# Side-chain variation in a minibinder against a twin-arginine translocation pathway signal protein

A loop proline sits amid the intended binding site, between a largely nonpolar helical face and a group of polar loop residues. It belongs to the target, a twin-arginine translocation pathway signal protein from Gammaproteobacteria.

Target sequence: MSLNRRQFLQWVSSAPLASPLLLGAPNVFATPASVIEPIEEHRQLKLRSLHTGETANVTYWEQGEYSIDALADIFLLMRDHRENRIAPIDIQLLDQLHSIQQKLSSSKEILLVSGYRSPQTNAKLREAGKGVAKQSLHMSGRAMDFRIPGLNLRQVHKATLASTIGGVGYYGRSGYIHMDTGRKRRWHL

Starting minibinder of 67 residues: MSKRKKADLTEEEQLEELKEVAKKQIAQNKDLYGGSKKSAQEEFEFLKKISKRLIKKYNKLIKKLKQ

Backbone model:
């Protein structure tokens, strides 16, 4: 039993719609989009933690299966650095990052501004007046704050809006994007 | 009140803590760790494998940082 069966869906969608190309049919070039939709072979992330300087450059999904070792590397990178607390991260955040990379045609390193926040860290930030929610999705491993150095933040924001099922926040002054897997919400600060 | 730090937890205690966090995540998100075609038991087993690997990597990192 495979842990992720998206490969089957990719196989079905990529079945030989290109068969007319083999016989020299002159109009087969009129539908190039269906011919060039590739089977997704792997999903890779290159991350750097802003606060620790630690990095992960891993293929976390390949041919329909998530990599346990790669996911563990990413979750470790995304830990609460203030308390050194680890937590599992919602894999949908990673798949949203992958979608963002695809929309931007980018393989640039993603700078993680904030990942998991322990309850202790979240409470301390709230007490310091940092505008942090009492029930932050960062405390559930369902949110992240990031930017992509070398790309325009408004560009990244657009790609995030198109890739995220949950909330998206634009923090122009601080220079980062928030995304999560919660209820759909949009804001700017 | 215990003075015990998180770095002092046994691997089994660390695993139990991660499992409790993950159970809440799974209850909130059906497709967390393997897609909509997996049973809840299969997702839980996948999460357990990730958690064990994460704990191993975490302990190695913390040990290195204390050197």
């Amino acid at each position: 039993m495979s842990l992720n069966r998206r490969q089957f869906l990719q196989w079905v969608s990529s079945a030989p719609l290109a068969s007319p190309l083999l016989l020299g049919a002159p109009n087969v070039f009129a539908t190039p989009a269906s011919v060039i939709e590739p089977i997704e072979e792997h999903r890779q992330l290159k991350l750097r933690s802003l606060h620790t300087g630690e990095t992960a450059n891993v293929t976390y999904w390949e041919q329909g299966e998530y990599s346990i070792d790669a996911l563990a590397d990413i979750f470790l990178l995304m830990r609460d650095h203030r308390e050194n607390r680890i937590a599992p991260i919602d894999i949908q955040l990673l798949d949203q990052l992958h979608s963002i990379q695809q929309k931007l045609s980018s393989s640039k390193e993603i700078l993680l501004v904030s990942g998991y926040r322990s309850p202790q860290t979240n409470a301390k930030l709230r007490e310091a007046g940092k505008g942090v929610a009492k029930q932050s999705l960062h405390m559930s491993g369902r949110a992240m704050d990031f930017r992509i150095p070398g790309l325009n933040l408004r560009q990244v924001h657009k790609a995030t809006l198109a890739s995220t099922i949950g909330g998206v926040g634009y923090y122009g002054r601080s220079g980062y994007i928030h995304m999560d897997t919660g209820r759909k919400r949009r804001w700017h600060l | 009140m215990s003075k015990r730090k998180k770095a002092d937890l046994t691997e089994e205690e660390q695993l139990e803590e991660l499992k409790e966090v993950a159970k809440k995540q799974i209850a909130q998100n059906k497709d967390l760790y393997g897609g909509s075609k997996k049973s809840a038991q299969e997702e839980f087993e996948f999460l357990k494998k990730i958690s064990k690997r994460l704990i191993k990597k975490y302990n190695k990192l913390i040990k290195k940082l204390k050197q």

The binder's first helix meets this proline, target Pro88, through Leu18, Val21 and Gln25, while its second helix lies along the target helix bearing Ile68, Leu71 and Phe75. All structures and mutation effects described here are inferred from computational prediction rather than measured.

Each candidate is made from, and compared with, the parent, the best design so far. Its mutations, always in the binder, are carried forward only if it becomes the new parent.

## 1. Lys6 to Phe and Gln25 to Met

Should these mutations be adopted, the target is expected to be held far more weakly. In the parent, loop residue Lys6 lies against target Arg85, and Gln25 hydrogen-bonds to the backbone of target Pro88 and Ser140. Methionine cannot reproduce those bonds, a plausible cause, although the candidate's placement is uncertain.

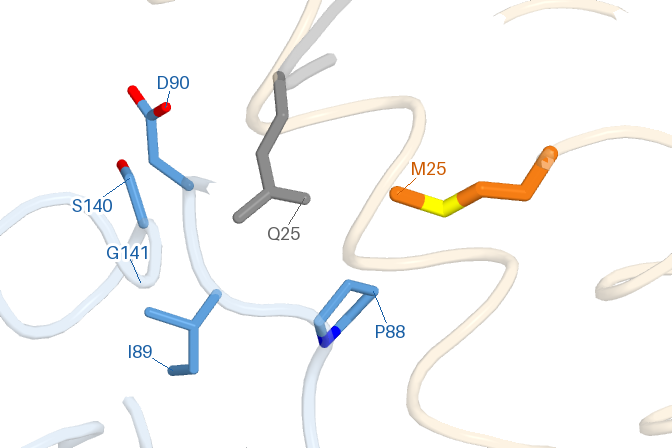
Gln25 (gray) to Met (orange), overlaid on the parent's pose, with target Pro88, Asp90 and Ser140 in blue. Each close-up shows one of several predicted models, with close polar atoms joined by dashes; only those that persist from model to model count as bonds in the text.

## 2. Val21 to Tyr, Lys38 to Arg and Leu61 to Asp

The computed verdict is greatly reduced binding. No reliable complex emerges, so the parent must supply the clues. Tyrosine may be too large where Val21 meets target Pro88, and aspartate puts charge where Leu61 touches target Leu76. Lys38 has no regular partner.

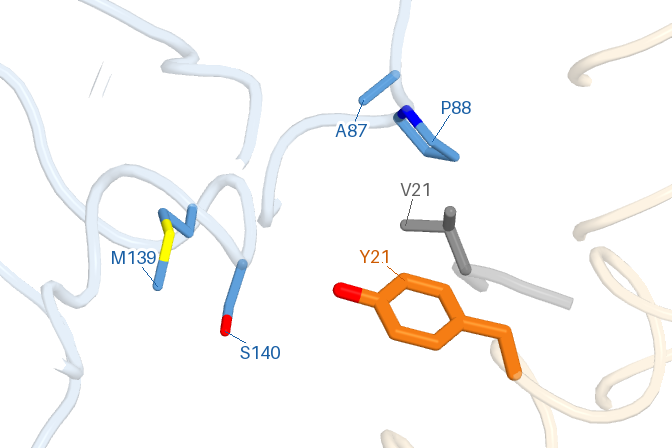
Val21 to Tyr, overlaid on the parent's pose, near target Ala87, Pro88 and Ser140.

## 3. Lys6 to Met, Glu17 to Gln and Leu61 to Phe

Bearing these substitutions, the binder is predicted to bind far more strongly, and it becomes the parent. Met6 rests against target Arg85 and Ile86, removing a like-charge pairing with the arginine. On the first helix, Gln17 hydrogen-bonds to that arginine, which Glu17 only grazes. Late in the second helix, Phe61 meets target Arg79 instead of Leu76. The binder also repositions, so no single mutation can be credited.

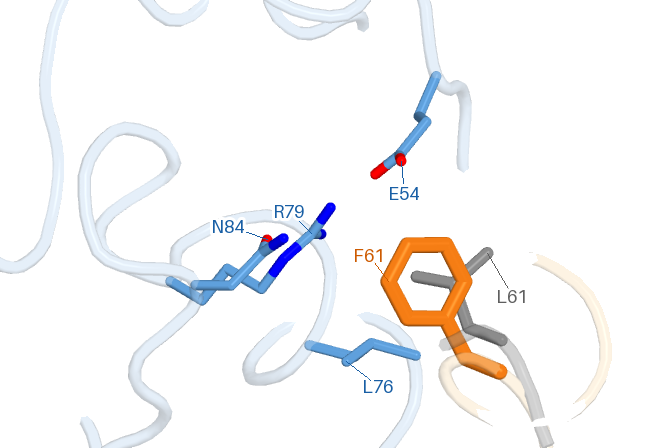
Leu61 to Phe, with target Glu54, Leu76, Arg79 and Asn84.

## 4. Leu18 to Tyr and Asn29 to Tyr

This pair appears strongly detrimental to predicted binding. Tyr18 retains leucine's contacts with target Ile86, Ala87 and Pro88, and Tyr29 hydrogen-bonds to target Asp90 and Arg142, which Asn29 scarcely reaches. However, the binder moves and Gln25 loses its bond to target Pro88, suggesting that the added bulk displaces the first helix.

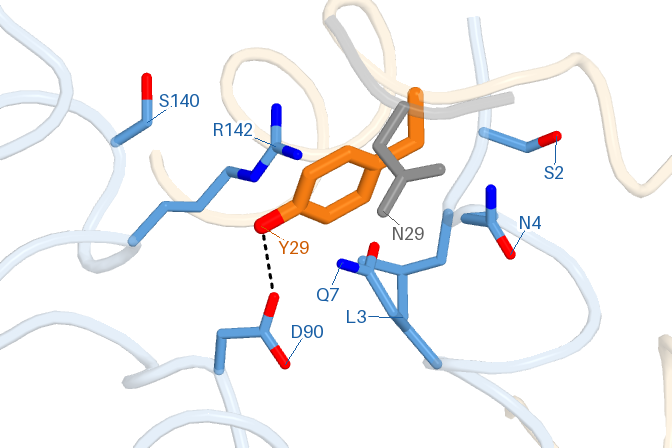
Asn29 to Tyr, with target Asp90, Ser140 and Arg142.

## 5. Leu18 to Ser and Leu32 to Phe

In this binder, these mutations sharply reduce modelled binding. The candidate's position is unresolved, but serine is probably too small and polar to cover target Ile86, Ala87 and Pro88 as Leu18 does. Leu32 has no persistent contact to lose.

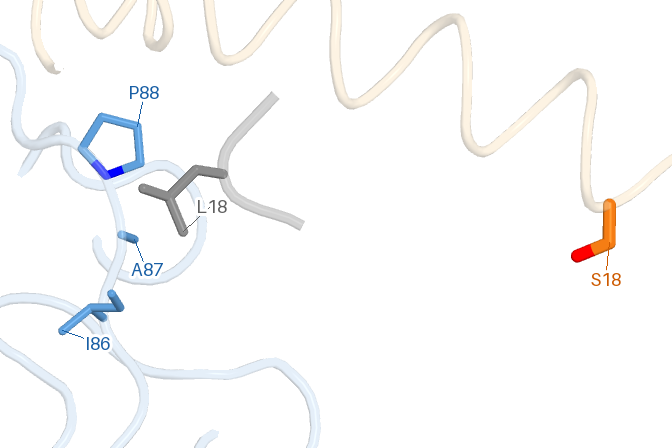
Leu18 to Ser, overlaid on the parent's pose, beside target Ile86, Ala87 and Pro88.

## 6. Gln25 to Tyr, Leu54 to Met and Tyr58 to Phe

Should these be adopted, the predicted hold on the target will be much weaker. The binder shifts, and Tyr25 trades glutamine's backbone bonds for a bond to target Asp90. On the second helix, Met54 keeps target Phe75 but loses Leu76, while Phe58 lacks the hydroxyl that bonds to the backbone of target Asn84. Losing anchors on both helices may explain the decline.

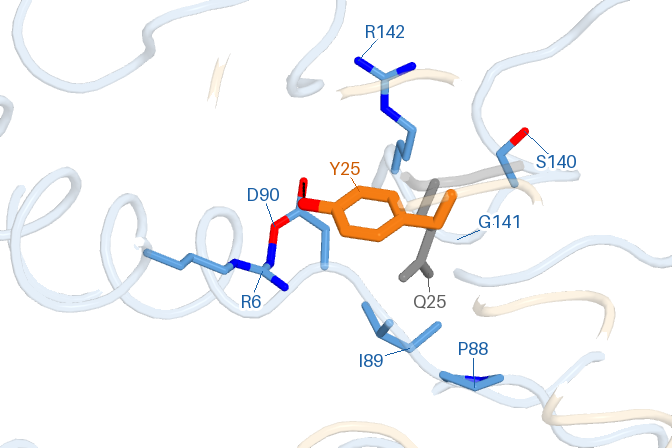
Gln25 to Tyr, with target Pro88, Asp90, Ser140 and Arg142.

## 7. Leu18 to Glu, Gln25 to Leu and Asp31 to Phe

The verdict is much poorer predicted binding, without a dependable arrangement of the chains. The chemistry seems inverted: charge enters the nonpolar contact at position 18, and hydrocarbon replaces the hydrogen-bonding amide at 25. Asp31 has no stable partner in this parent.

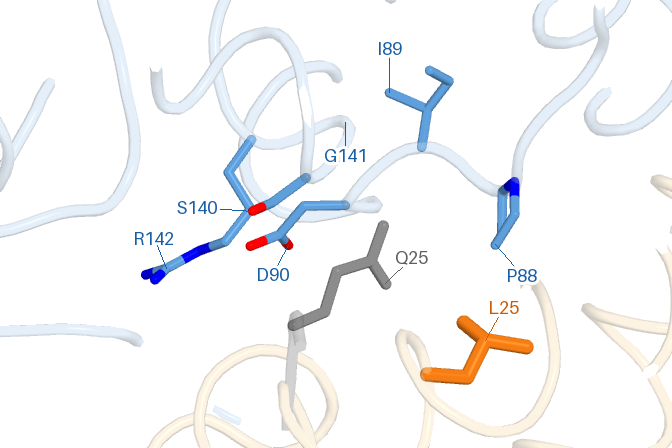
Gln25 to Leu, overlaid on the parent's pose, near target Pro88, Ser140 and Arg142.

## 8. Leu32 to His, Gly35 to Asp and Ile50 to Met

Together, these appear highly detrimental to computed binding. His32 and Asp35 merely brush the target, from previously unengaged positions, and Met50 keeps isoleucine's contacts with target Ile68, Leu71 and Phe75. Binder Phe46 and Lys49 lose some packing, but the contacts do not readily explain so large a decline.

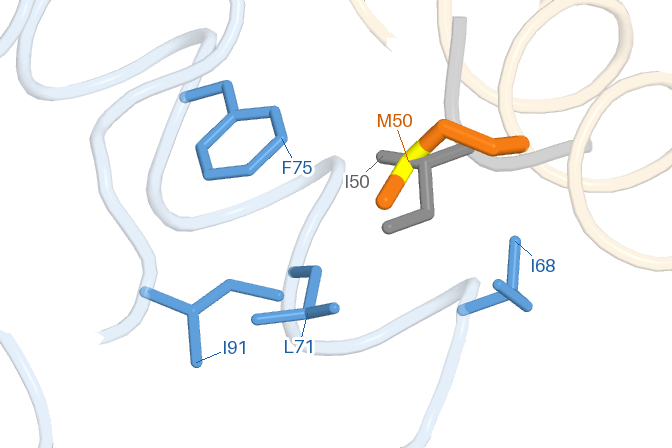
Ile50 to Met, with target Ile68, Leu71, Phe75 and Ile91.

## 9. Gln25 to Met, Gln28 to Glu and Tyr33 to Phe

In this binder, the combination greatly reduces predicted binding and leaves the docking uncertain. The parent's Gln28 hydrogen-bonds to target Ser140 and Arg142, one turn from Gln25, so replacing both amides may dismantle a polar network. Tyr33 only skims target Asn4.

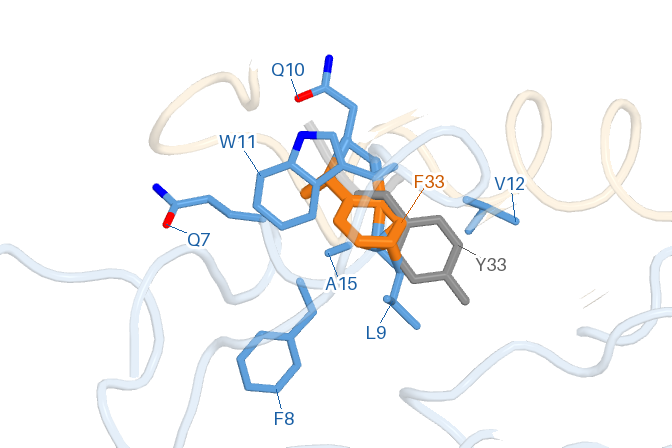
Tyr33 to Phe, with target Gln7, Phe8 and Trp11.

## 10. Asn29 to Trp and Phe61 to Glu

Should both be adopted, the target is predicted to be held far more loosely. In the repositioned binder, Trp29 finds no lasting partner, and Glu61 gives up phenylalanine's contact with target Arg79. Despite its opposite charge, glutamate forms no salt bridge there, which suggests that this arginine serves better as a packing surface.

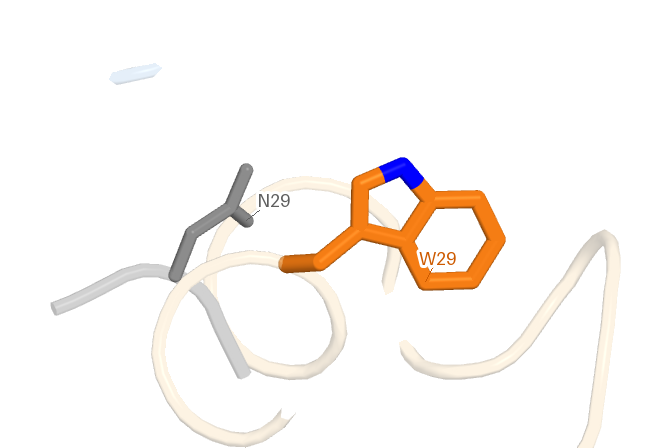
Asn29 to Trp, with the parent overlaid on the new pose and no target residue near enough to draw.

## 11. Met1 to Ile and Gln25 to Leu

The modelled verdict is severely reduced binding, with no trustworthy placement. Met1 makes only glancing contact with target Pro119 and Gln120, so suspicion falls on position 25, where leucine cannot hydrogen-bond to the target backbone.

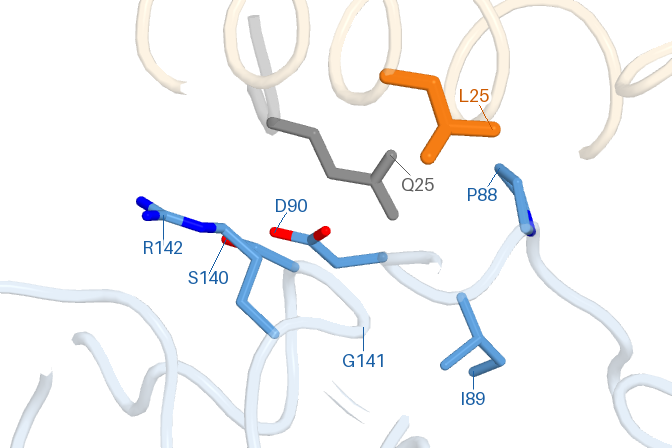
Gln25 to Leu, overlaid on the parent's pose, beside target Pro88, Asp90 and Ser140.

## 12. Met6 to Ile and Lys57 to Phe

Bearing these substitutions, the binder is expected to bind far less strongly. Its orientation is unclear, but phenylalanine cannot preserve the salt bridges from Lys57 to target Asp69 and Asp73. Branched isoleucine may also fit target Arg85 and Ile86 less well than flexible methionine.

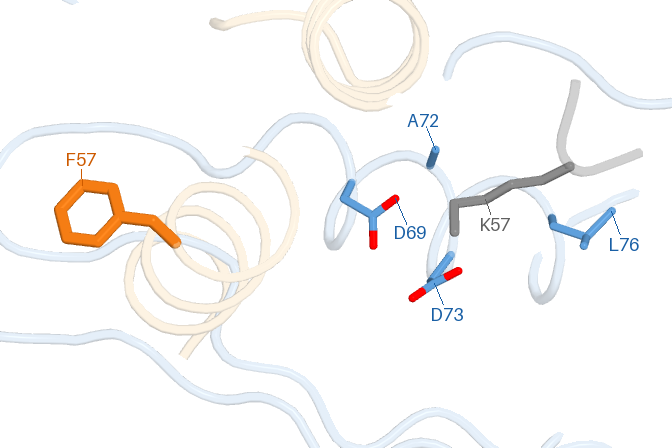
Lys57 to Phe, overlaid on the parent's pose, near target Asp69, Ala72 and Asp73.

## 13. Gln28 to Phe and Asn29 to His

These mutations appear very damaging to predicted binding, and the complex is poorly defined. Phenylalanine removes the amide that bonds to target Ser140 and Arg142, and adjacent rings may crowd this polar patch.

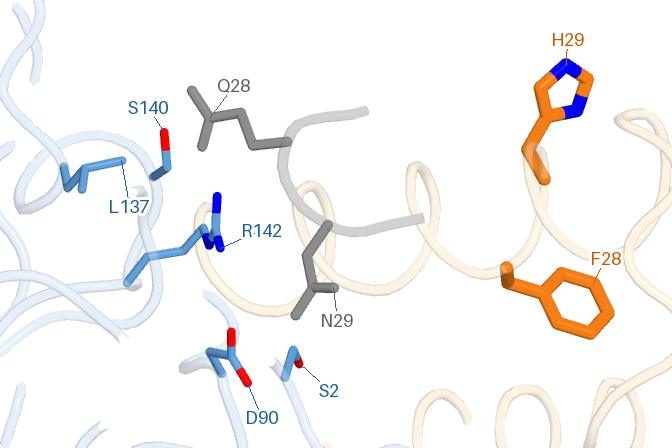
Gln28 to Phe and Asn29 to His, overlaid on the parent's pose, near target Asp90, Ser140 and Arg142.

## 14. Met6 to Gln, Phe46 to Met and Leu54 to Tyr

In this binder, the set steeply lowers computed binding. In the parent, Met6 touches target Arg85 and Ile86, Phe46 covers target Tyr66, Ile68, Leu71 and Ile91, and Leu54 fits against target Phe75, Leu76 and Ile86. Changed shape or polarity could disturb any of these contacts, and the candidate's structure is too uncertain to say which.

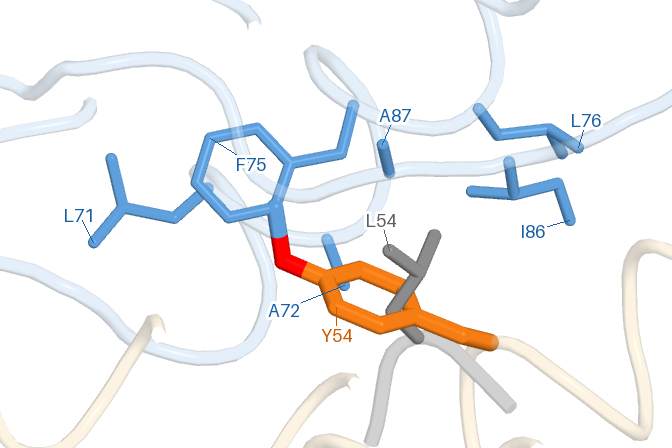
Leu54 to Tyr, with target Phe75, Leu76 and Ile86.

## 15. Gln17 to Glu and Tyr33 to Phe

Should these be adopted, the target is expected to be held more tightly, and this candidate becomes the parent. Restoring Glu17 turns a hydrogen bond with target Arg85 into a salt bridge, while Phe33 loses tyrosine's faint contact with target Asn4. The charge pair is the likelier contributor, though neither mutation is tested alone.

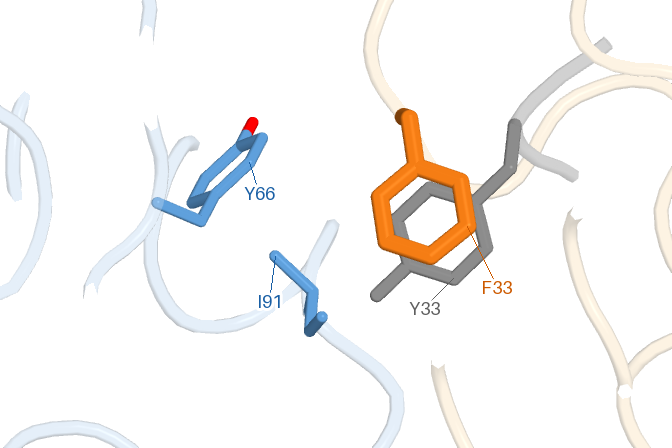
Tyr33 to Phe, with the parent overlaid on the new pose, near target Tyr66 and Ile91.

## 16. Leu32 to His and Ile50 to Thr

The predicted verdict is far weaker binding, with no settled geometry. Leu32 hardly reaches target Gln92, whereas Ile50 sits among target Ile68, Leu71, Ala72 and Phe75. Threonine probably underfills that nonpolar site while introducing an unsuitable hydroxyl.

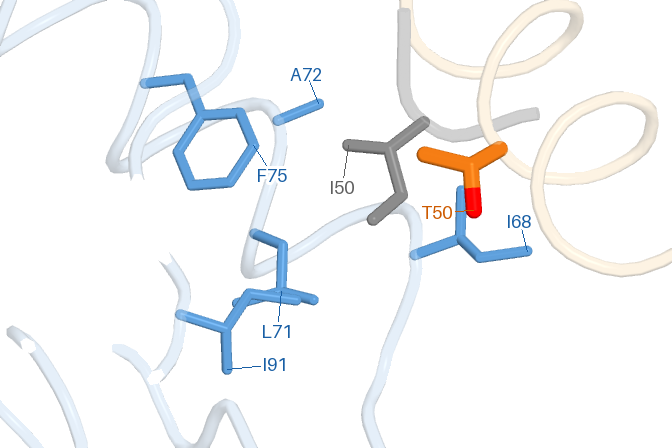
Ile50 to Thr, overlaid on the parent's pose, among target Ile68, Leu71, Ala72 and Phe75.

## 17. Leu32 to Arg and Ser39 to Lys

Bearing this pair, the binder is predicted to bind more strongly, and it becomes the parent. Unlike leucine, Arg32 forms a salt bridge with target Asp90 and lies firmly against target Gln92, a plausible source of the gain. Lys39, like serine, stays unengaged, though an indirect contribution is possible. Elsewhere, binder Glu43 gains a salt bridge with target Arg6.

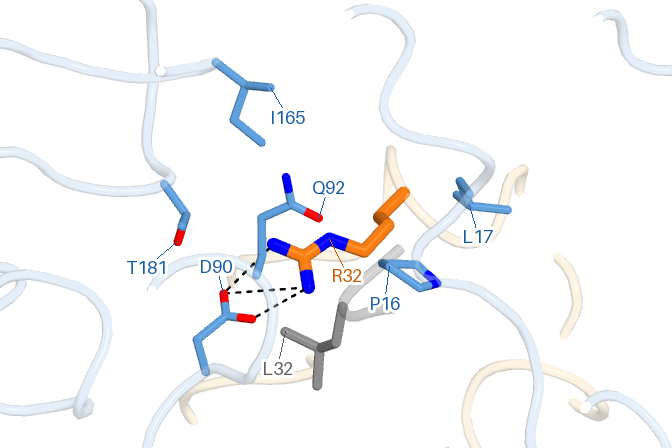
Leu32 to Arg, with the parent overlaid on the new pose, near target Asp90 and Gln92.

## 18. Glu42 to Leu and Lys57 to Arg

These mutations appear largely inconsequential for predicted binding, so the parent stays. Arg57 preserves lysine's salt bridges to target Asp69 and Asp73, suggesting that either cation serves. Leu42 adds a contact with target Leu3, while binder Ile50 loses one with target Ala72.

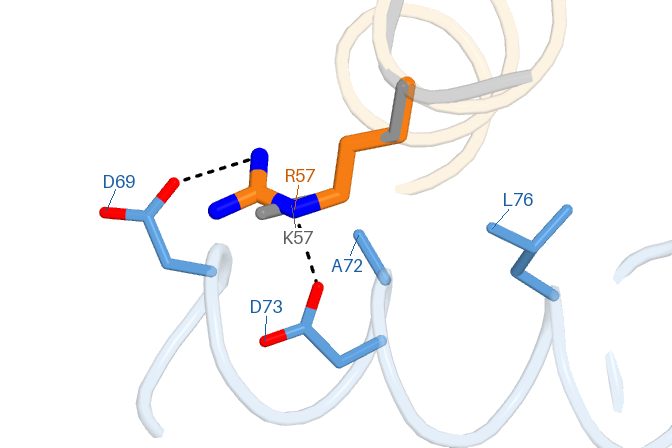
Lys57 to Arg, with target Asp69, Ala72, Asp73 and Leu76.

## What the predictions favor

Candidate 17 is the best design overall, with a confidently modelled interface and far better predicted binding than the start. It carries Lys6 to Met, Leu32 to Arg, Tyr33 to Phe, Ser39 to Lys and Leu61 to Phe.

Final sequence: MSKRKMADLTEEEQLEELKEVAKKQIAQNKDRFGGSKKKAQEEFEFLKKISKRLIKKYNKFIKKLKQ

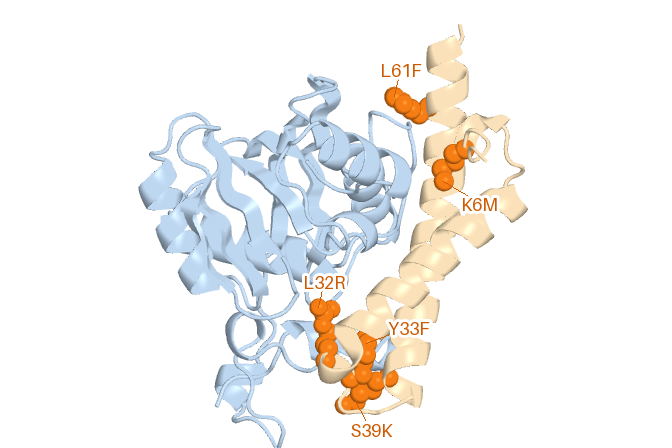
The final complex, with the target pale blue, the binder pale orange and side chains that differ from the start as orange spheres.

Because every candidate combines mutations, preferences at single positions remain inferences. The predictions favor a closely fitted nonpolar core: binder Leu18 and Val21 against the loop around target Pro88, and binder Phe46, Ile50 and Leu54 along target Ile68, Leu71 and Phe75. Beside it they favor hydrogen-bonding groups, with the Gln25 amide and Tyr58 hydroxyl engaging the target backbone and Gln28 reaching target Ser140 and Arg142.

Around the rim they favor complementary charges: binder Glu17 opposite target Arg85, Arg32 opposite target Asp90, and lysine or arginine at 57 opposite target Asp69 and Asp73. Neutral Met6 and aromatic Phe61 supply packing against target arginines. The predictions disfavor bulky rings on the first helix from positions 18 to 29, small or polar replacements in the core, positive charge beside target Arg85 and, most consistently, loss of the binder's glutamine at position 25.